Fitting a minibinder to an enoyl reductase domain

How can a small helical protein cover a surface where greasy side chains lie among charged groups and exposed backbone? Burying the nonpolar parts is favorable, but polar groups that lose their water need new partners. That is the problem posed by a patch of helices and loops on an enoyl reductase (ER) domain-containing protein from leotiomyceta. All structures and binding effects described here are computed, not measured.

Target sequence: MKSVIVKAHPLRCEIIDTPIPQPGPDEVLIKVIFCASNPRDWKAPDHLIPGIEINQGNEMSGIVEAVGNNVYEFQKGDRVAAAHPMQTENGTYAEYATAPVNTCFLLPPNISFEEASTIPFALCTAAIGLYQRLKIPFPTSPESTQVQPPLIIYGGGSSIGAFTLKLAKFGRFEKVIVVCGSGRPYIESLGVATDFVDYRNCNVVSDLKAALGGKKCFHAVDAINDSNSFRHLSQVLAPEGSCISVYLPRLDYSDIPPWISVGITFFGTVHNENMDFAYALFRLVGRWIAEGKMSGHPYEVLPHGLESVERGLWMLKDGSVSAKKLIYKVSDTPGISPV

The 94-residue starting binder: SIDEFLENKVQKLKDLVDDNEDNDDEEFLEKLKRKAFRIFAAVYFFLQKAEQRLAAGDDDDEEEIKRQKKIFKELLVILREIQFNIARRLRAVR

The predicted pose of the binder on its target:
Amino acid sequence: MKSVIVKAHPLRCEIIDTPIPQPGPDEVLIKVIFCASNPRDWKAPDHLIPGIEINQGNEMSGIVEAVGNNVYEFQKGDRVAAAHPMQTENGTYAEYATAPVNTCFLLPPNISFEEASTIPFALCTAAIGLYQRLKIPFPTSPESTQVQPPLIIYGGGSSIGAFTLKLAKFGRFEKVIVVCGSGRPYIESLGVATDFVDYRNCNVVSDLKAALGGKKCFHAVDAINDSNSFRHLSQVLAPEGSCISVYLPRLDYSDIPPWISVGITFFGTVHNENMDFAYALFRLVGRWIAEGKMSGHPYEVLPHGLESVERGLWMLKDGSVSAKKLIYKVSDTPGISPV
Amino acid sequence: SIDEFLENKVQKLKDLVDDNEDNDDEEFLEKLKRKAFRIFAAVYFFLQKAEQRLAAGDDDDEEEIKRQKKIFKELLVILREIQFNIARRLRAVR
């Protein structure tokens, strides 16, 4: 099968021929229809994990081809979306990829493979940040009907920021304040944010304080993770009991003042401390989609399937992608033969 | 059968909650919360599968799927009561 290896210095992708992988006992094998890119896919070999050269694809939509011996929830022919474990072989930039069942969900009839491919990684990462790190009540919990203090989402133009906003719709917040730039039109269209702050303005702190209207804020999602976002959030969060969810596990967060708790949100925890949470989330999300309570992220399908992964990763690295995910139709890849 | 498997899981959880109604240990209550959440999600998933099969018109198994769907709905009611119990007890110890 065709598979993509992501390399760095310079950023480049090589399409190789590999055997079709076999699913482990608790895994499914998926015939990949669409795979999606995330910024981590180019950052890992570039500077986060020196020397790594693997298939960096982490999420997909497709059709179950085979199941491991312990798998009873899925079967061959099921339409699914799934996340592949980060930094392991058999990633999603391929004709076939494996996924553990705890990060796989059944697609209802009302979602396309295109839209579904945008969901697994970004939604789960956003959910860990919101519900596990910030400890906002989960939608099915008894506390989910309680009005929460204001929430700040710093970086609403990212897929993680946008999914955080969609998840926030399940709860009740006094305010939902989104810091964004060119992504504002999409974020505004979701109808959840109460206030918008443009990070390109010269006084973001004053704008955030005005949006808060004197209300205390204890929780922020920081999808940007830079010195400016840390500085701005540190000046507006309450002096006691505040927490920031952050999304780059190898970054230095010592610039965040010690009186603010830092919740490092890392998707890889779905294989250990967040295993039961991820299992439950992925069993619920299919129903949320069927009921119109959850949807995918805006996307652009790049031409020529897997051959465009390199171009897509360059577009992400150059910062020329806003408020959308880049996705690839694997069957459009030159050299993939019809069965 | 999956409905019998899930009924047994819910009954074991209910027994564990009832047998430990005086246990106010926060770590224990958090473990119960995670277990309840996982079982709730499993029942919810199989309810979704049953609904999608009925909509697709699987005539050979239609009455069995309707029977299972009714059971899964009943299990979700029991699980919501358990989740409320655990949440109340966690709030009291925090």

Each step makes one or more replacements in the baseline, the best design so far, and is judged against it. The starting binder is the first baseline.

1. What does Q48V do to binding strength? Predicted strength falls sharply. Binder Q48, on helix 2, lies against target G286, and with valine there the binder has no reliably modelled position. Valine is shorter, branched and unable to hydrogen-bond through its side chain, so reach or polarity may matter here. Q48 stays.

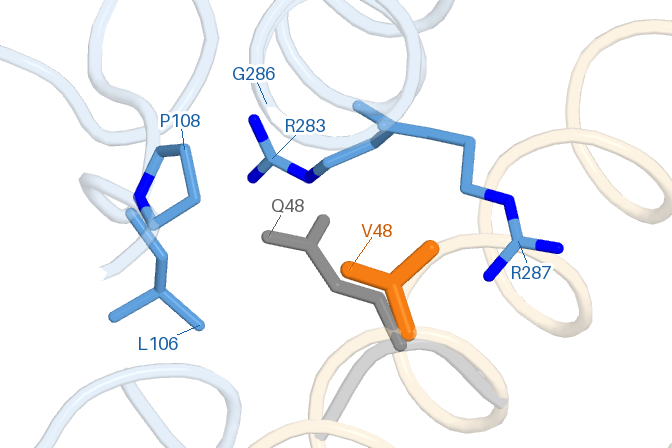
Q48V, with the old side chain in gray, the new one in orange, and target L106, P108, R283, G286 and R287 in blue. These views use one predicted model apiece and draw its polar contacts as dashes; the discussion ignores those that don't recur across predictions.

2. If K49H goes into the binder, is the complex more or less stable? It is predicted to be much less stable. Binder K49, on helix 2, hydrogen-bonds to the backbone of target E73 and leans on target L106. The histidine variant yields no trustworthy complex, perhaps because a short, mostly neutral ring cannot stand in for a long, charged chain. K49 is kept.

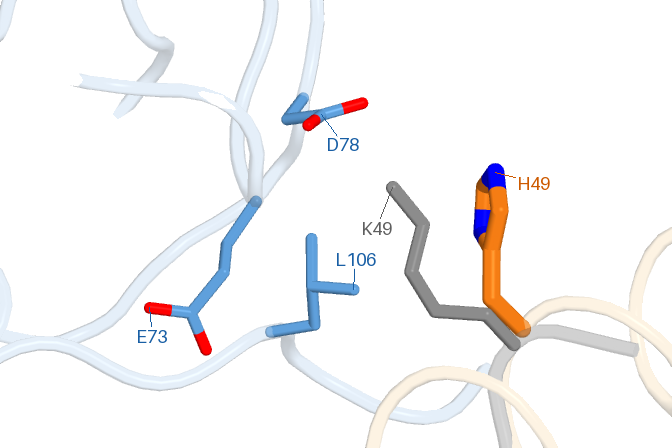
K49H beside target E73, D78 and L106.

3. What is the verdict on A42L with F84E? The pair is predicted to be highly beneficial and enters the baseline. On binder helix 2, A42 only grazes target Y279, whereas leucine reaches target Y72. On helix 3, glutamate rests against target P142 as phenylalanine does. Binder Q52 also gains a hydrogen bond to the backbone of target L107, while binder R38 and A41 settle against target D276 and L284, respectively. Leucine plausibly fills spare room, but neither replacement can be credited alone.

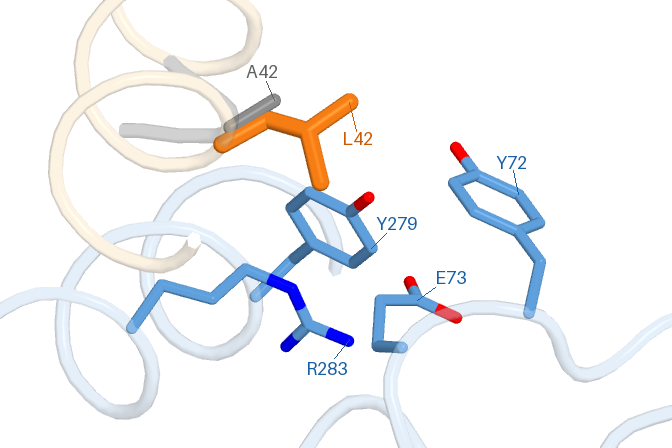
A42L among target Y72, E73, Y279 and R283.

4. Is Y44L with F45Y neutral for binding? No, it is predicted to be detrimental, and the baseline stands. On binder helix 2, leucine keeps tyrosine's contact with target L284 but loses target R287. Binder Y45 gains a hydrogen bond to the backbone of target E73 but gives up phenylalanine's contacts with target F74 and L106. The new bond may not repay the lost packing, though either replacement could be responsible.

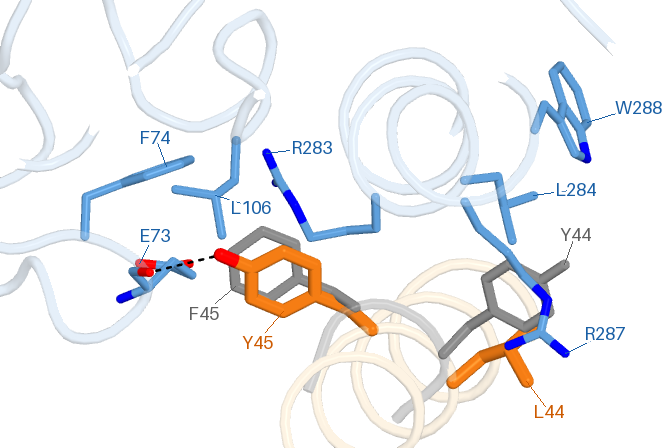
Y44L and F45Y with target E73, F74, L106, R283, L284 and R287.

5. Would I2E with F5Y make the binder better? Probably not; it is computed to be worse and is set aside. Binder position 2, in a loop, scarcely meets target Y72 in either form, while either ring at position 5, on helix 1, lies against it. Binder L42 shifts from target Y72 to Y279, and binder F40 and L47 lose target L284 and R287, respectively. These shifts do not clearly explain the decline.

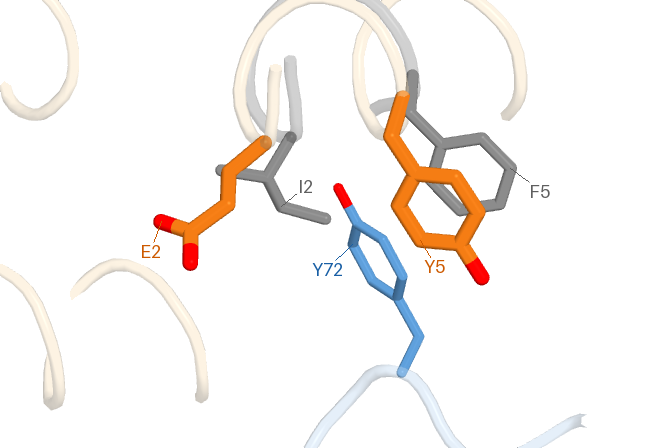
I2E and F5Y near target Y72.

6. Assume Q48R is introduced: is binding predicted to drop? Yes, steeply, so Q48 stays. In the current baseline this binder glutamine hydrogen-bonds to the backbones of target L106 and R287 and nestles against target G286. Arginine gives no dependable bound arrangement. Since the smaller valine also fares badly, the site seems to need glutamine's length and its amide, which both donates and accepts hydrogen bonds.

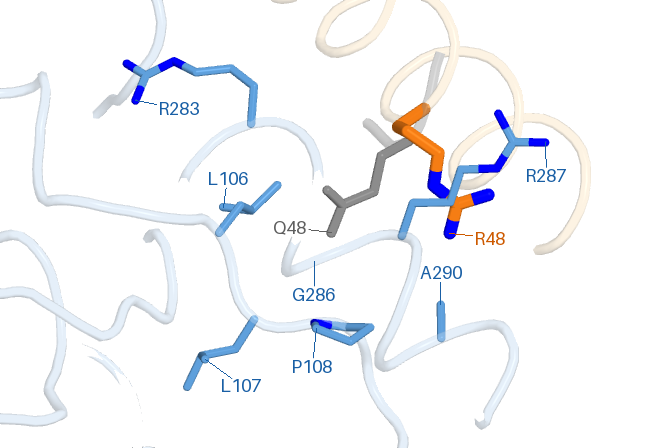
Q48R amid target L106, L107, P108, R283, G286 and R287.

7. How does F45Q affect binding strength? Modelled strength decreases greatly, and F45 is retained. The binder's ring sits among target E73, F74, L106 and R283. Glutamine hydrogen-bonds to R283 and the E73 backbone but leaves F74 and L106, and binder F40 also loses its target contacts. As with the tyrosine in step 4, added hydrogen bonding appears a poor exchange for nonpolar burial.

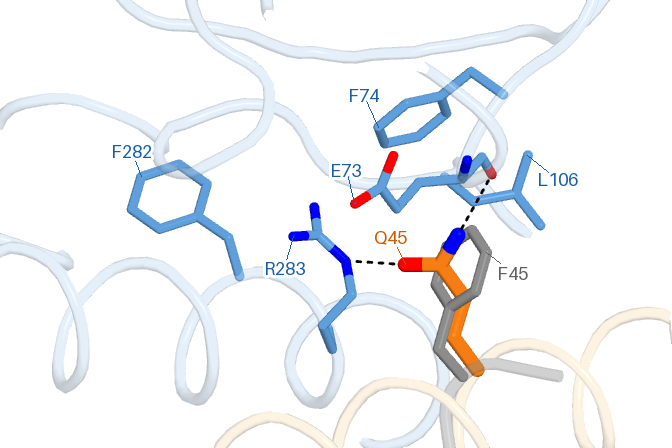
F45Q with target E73, F74, L106, F282 and R283.

8. Does K9I make the complex more or less stable? It is expected to be about equally stable, and the baseline is unchanged. Binder K9, on helix 1, merely brushes target Y72, and isoleucine makes no lasting contact. There seems to be little to lose at this edge of the interface.

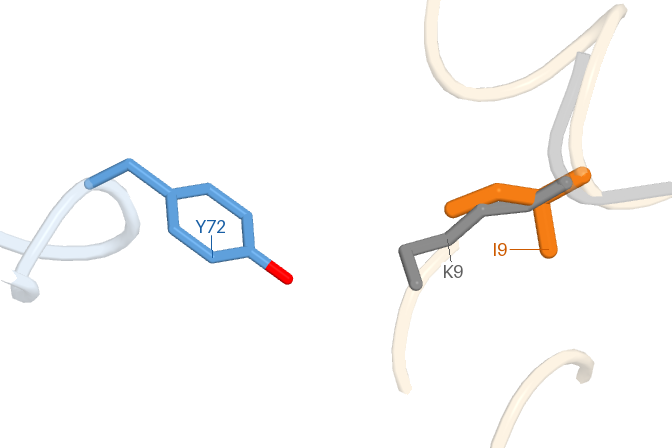
K9I near target Y72.

9. What is the verdict on R91M? It is predicted to be neutral and is not carried forward. Binder R91, on helix 3, forms a salt bridge with target E143, while methionine finds no regular partner. An exposed ion pair often adds little because water already solvates both charges well, which may be the case here.

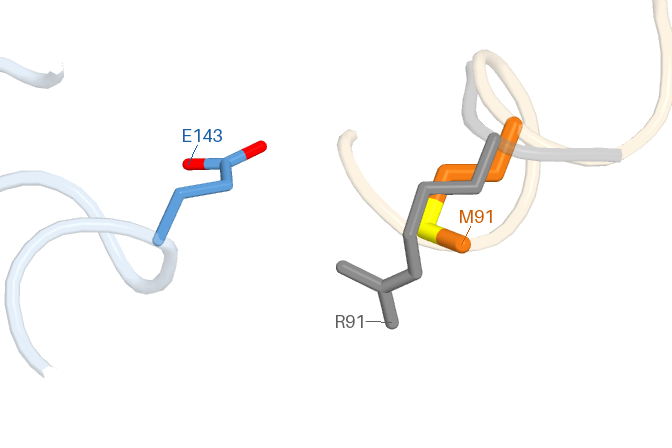
R91M near target E143.

10. Is F5M with F45Q a neutral change? No, it is computed to be detrimental, so neither replacement is kept. Binder M5 preserves the contact with target Y72, while binder Q45 again trades target F74 and L106 for hydrogen bonds. Target Y72 gains a hydrogen bond from binder K9 but loses touch with binder F46. The decline is milder than with F45Q alone, suggesting that F5M partly compensates in this setting.

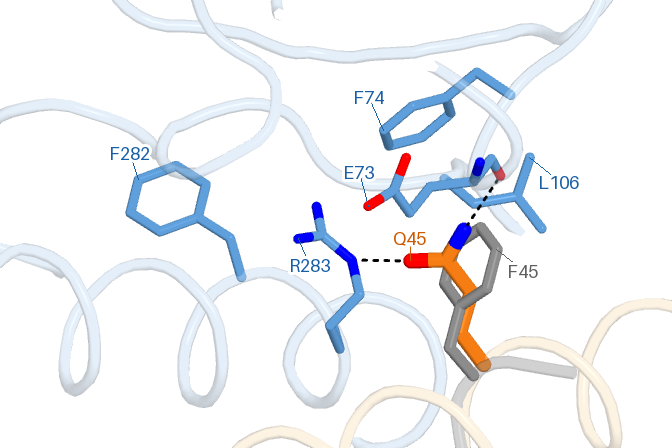
F45Q surrounded by target E73, F74, L106, F282 and R283.

11. Would R38D with A87D improve the binder? Probably not; the prediction is far worse, and the baseline holds. Binder R38, on helix 2, pairs with target D276 and touches Y279, while binder A87, on helix 3, skims target P142 and E143. The variant sits differently on the target, with binder D38 bridging to target R287 and binder D87 against target Y72 and the like-charged E73. Repulsion from D276 or E143 may disfavor the original placement, but the two replacements cannot be separated.

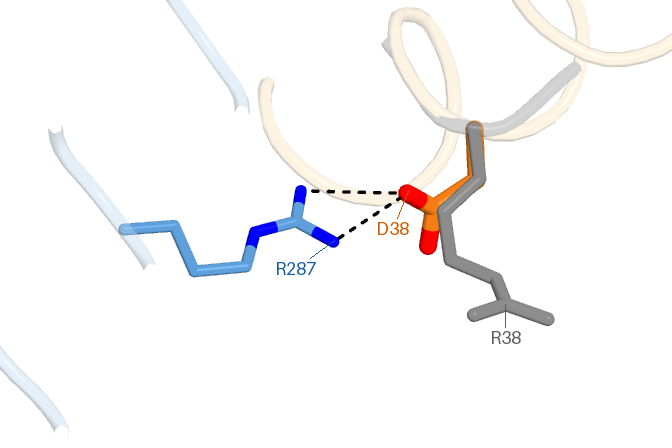
R38D and target R287, with the old binder superimposed on the new placement.

12. With K49N in place, is binding predicted to drop? Yes, heavily, and K49 remains. In this baseline the binder's lysine forms a salt bridge with target D78, besides its contacts with target L106 and the E73 backbone. Asparagine leaves no convincing model of the complex. Like histidine, it probably lacks the reach and charge to serve these partners.

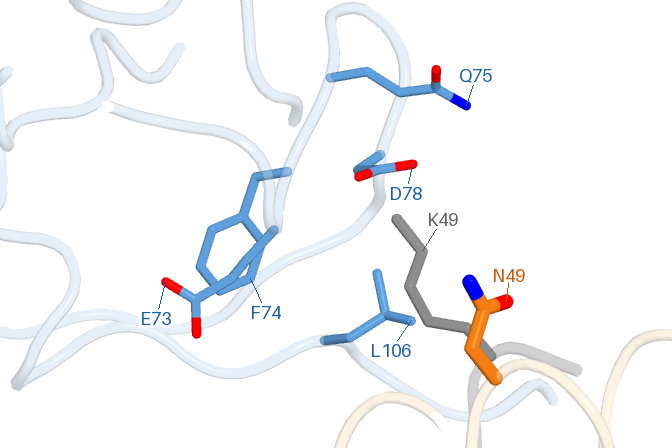
K49N beside target E73, F74, Q75, D78 and L106.

13. What impact does F5K have on binding strength? Predicted strength is essentially unaffected, so the baseline keeps F5. Lysine lies against target Y72 as the ring does, presumably using its hydrocarbon stem, and contacts elsewhere are both gained and lost. Binder position 5 does not appear to require an aromatic residue.

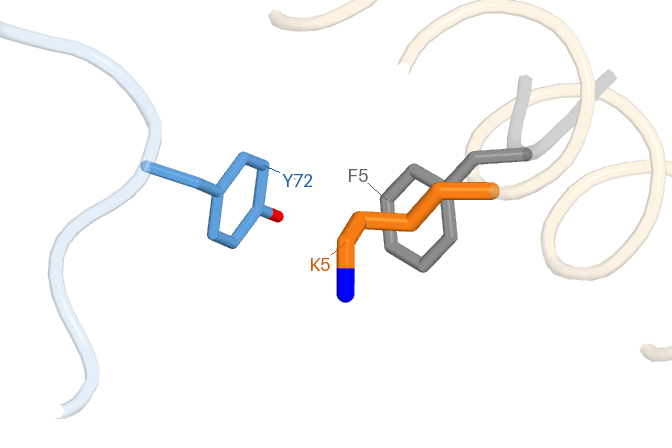
F5K beside target Y72.

14. If Y44M goes in, is the complex more or less stable? It is predicted to be more stable, and M44 joins the baseline. Like tyrosine, and unlike the leucine of step 4, methionine touches both target L284 and R287. Binder A41 gains contact with target R283, while binder R38, F40 and L47 each shed some packing. A flexible, unbranched chain may fit more comfortably, though the contacts alone do not explain the gain.

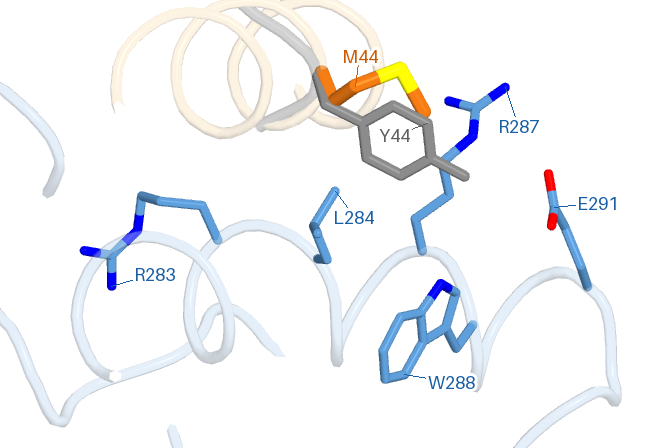
Y44M with target R283, L284, R287, W288 and E291.

15. What is the verdict on R38V? It is computed to be beneficial and is adopted into the baseline. The binder gives up its salt bridge with target D276, and valine sits against target D276 and Y279. A compact nonpolar group may cover this spot without the cost of desolvating and immobilizing arginine.

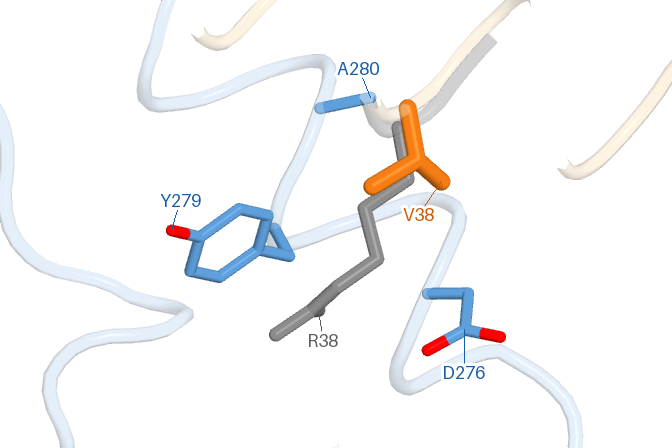
R38V beside target D276, Y279 and A280.

16. Is F40I neutral as far as binding goes? Yes, it is predicted to be neutral, and F40 stays. Binder F40, on helix 2, touches target T140, whereas isoleucine has no persistent contact. Binder Q83 gains a hydrogen bond to the T140 backbone and binder I2 meets target Y72, which may offset a small loss.

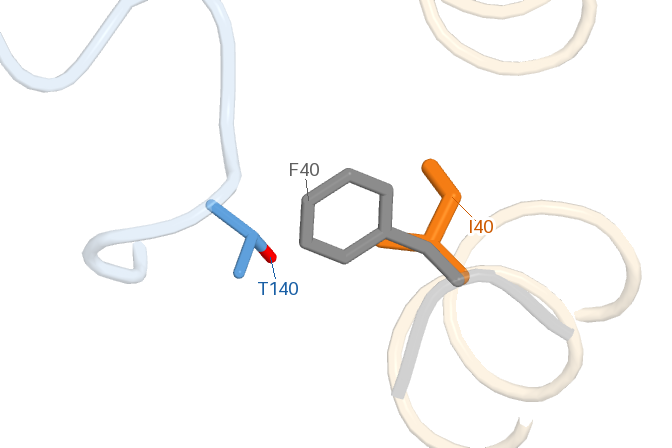
F40I near target T140.

The best design overall carries R38V, A42L, Y44M and F84E. It is predicted to be far better than the start, and its interface is modelled with confidence.

Final sequence: SIDEFLENKVQKLKDLVDDNEDNDDEEFLEKLKRKAFVIFALVMFFLQKAEQRLAAGDDDDEEEIKRQKKIFKELLVILREIQENIARRLRAVR

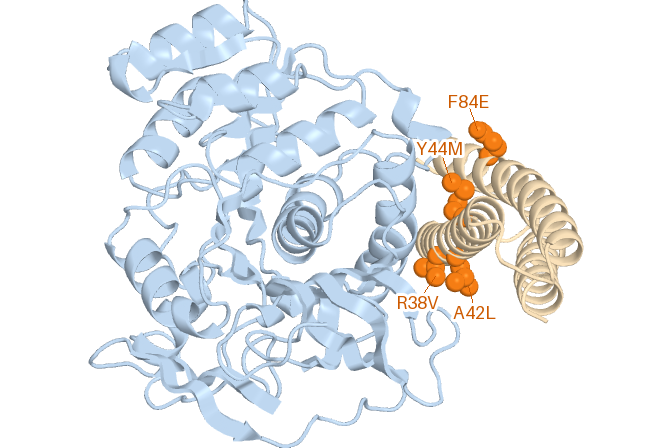
The final complex, with the target in pale blue, the binder in pale orange and the side chains that differ from the start as orange spheres.

The predictions favor an interface carried by binder helix 2, especially F45, Q48 and K49. Position 45 calls for a nonpolar ring against target F74 and L106. Position 48 suits glutamine, whose amide reaches the backbones of target L106 and R287, and position 49 suits a long cation that meets target D78 and the E73 backbone.

Around this core, the predictions favor nonpolar binder residues: valine at 38 against target D276 and Y279, methionine at 44 across target L284 and R287, and leucine at 42 by target Y72, although leucine is tested only together with E84. Binder positions 5, 9, 40 and 91 each tolerate a replacement. The changes to avoid are resizing Q48, shortening K49, making F45 polar, and placing acids at both 38 and 87, near the target's own acidic residues.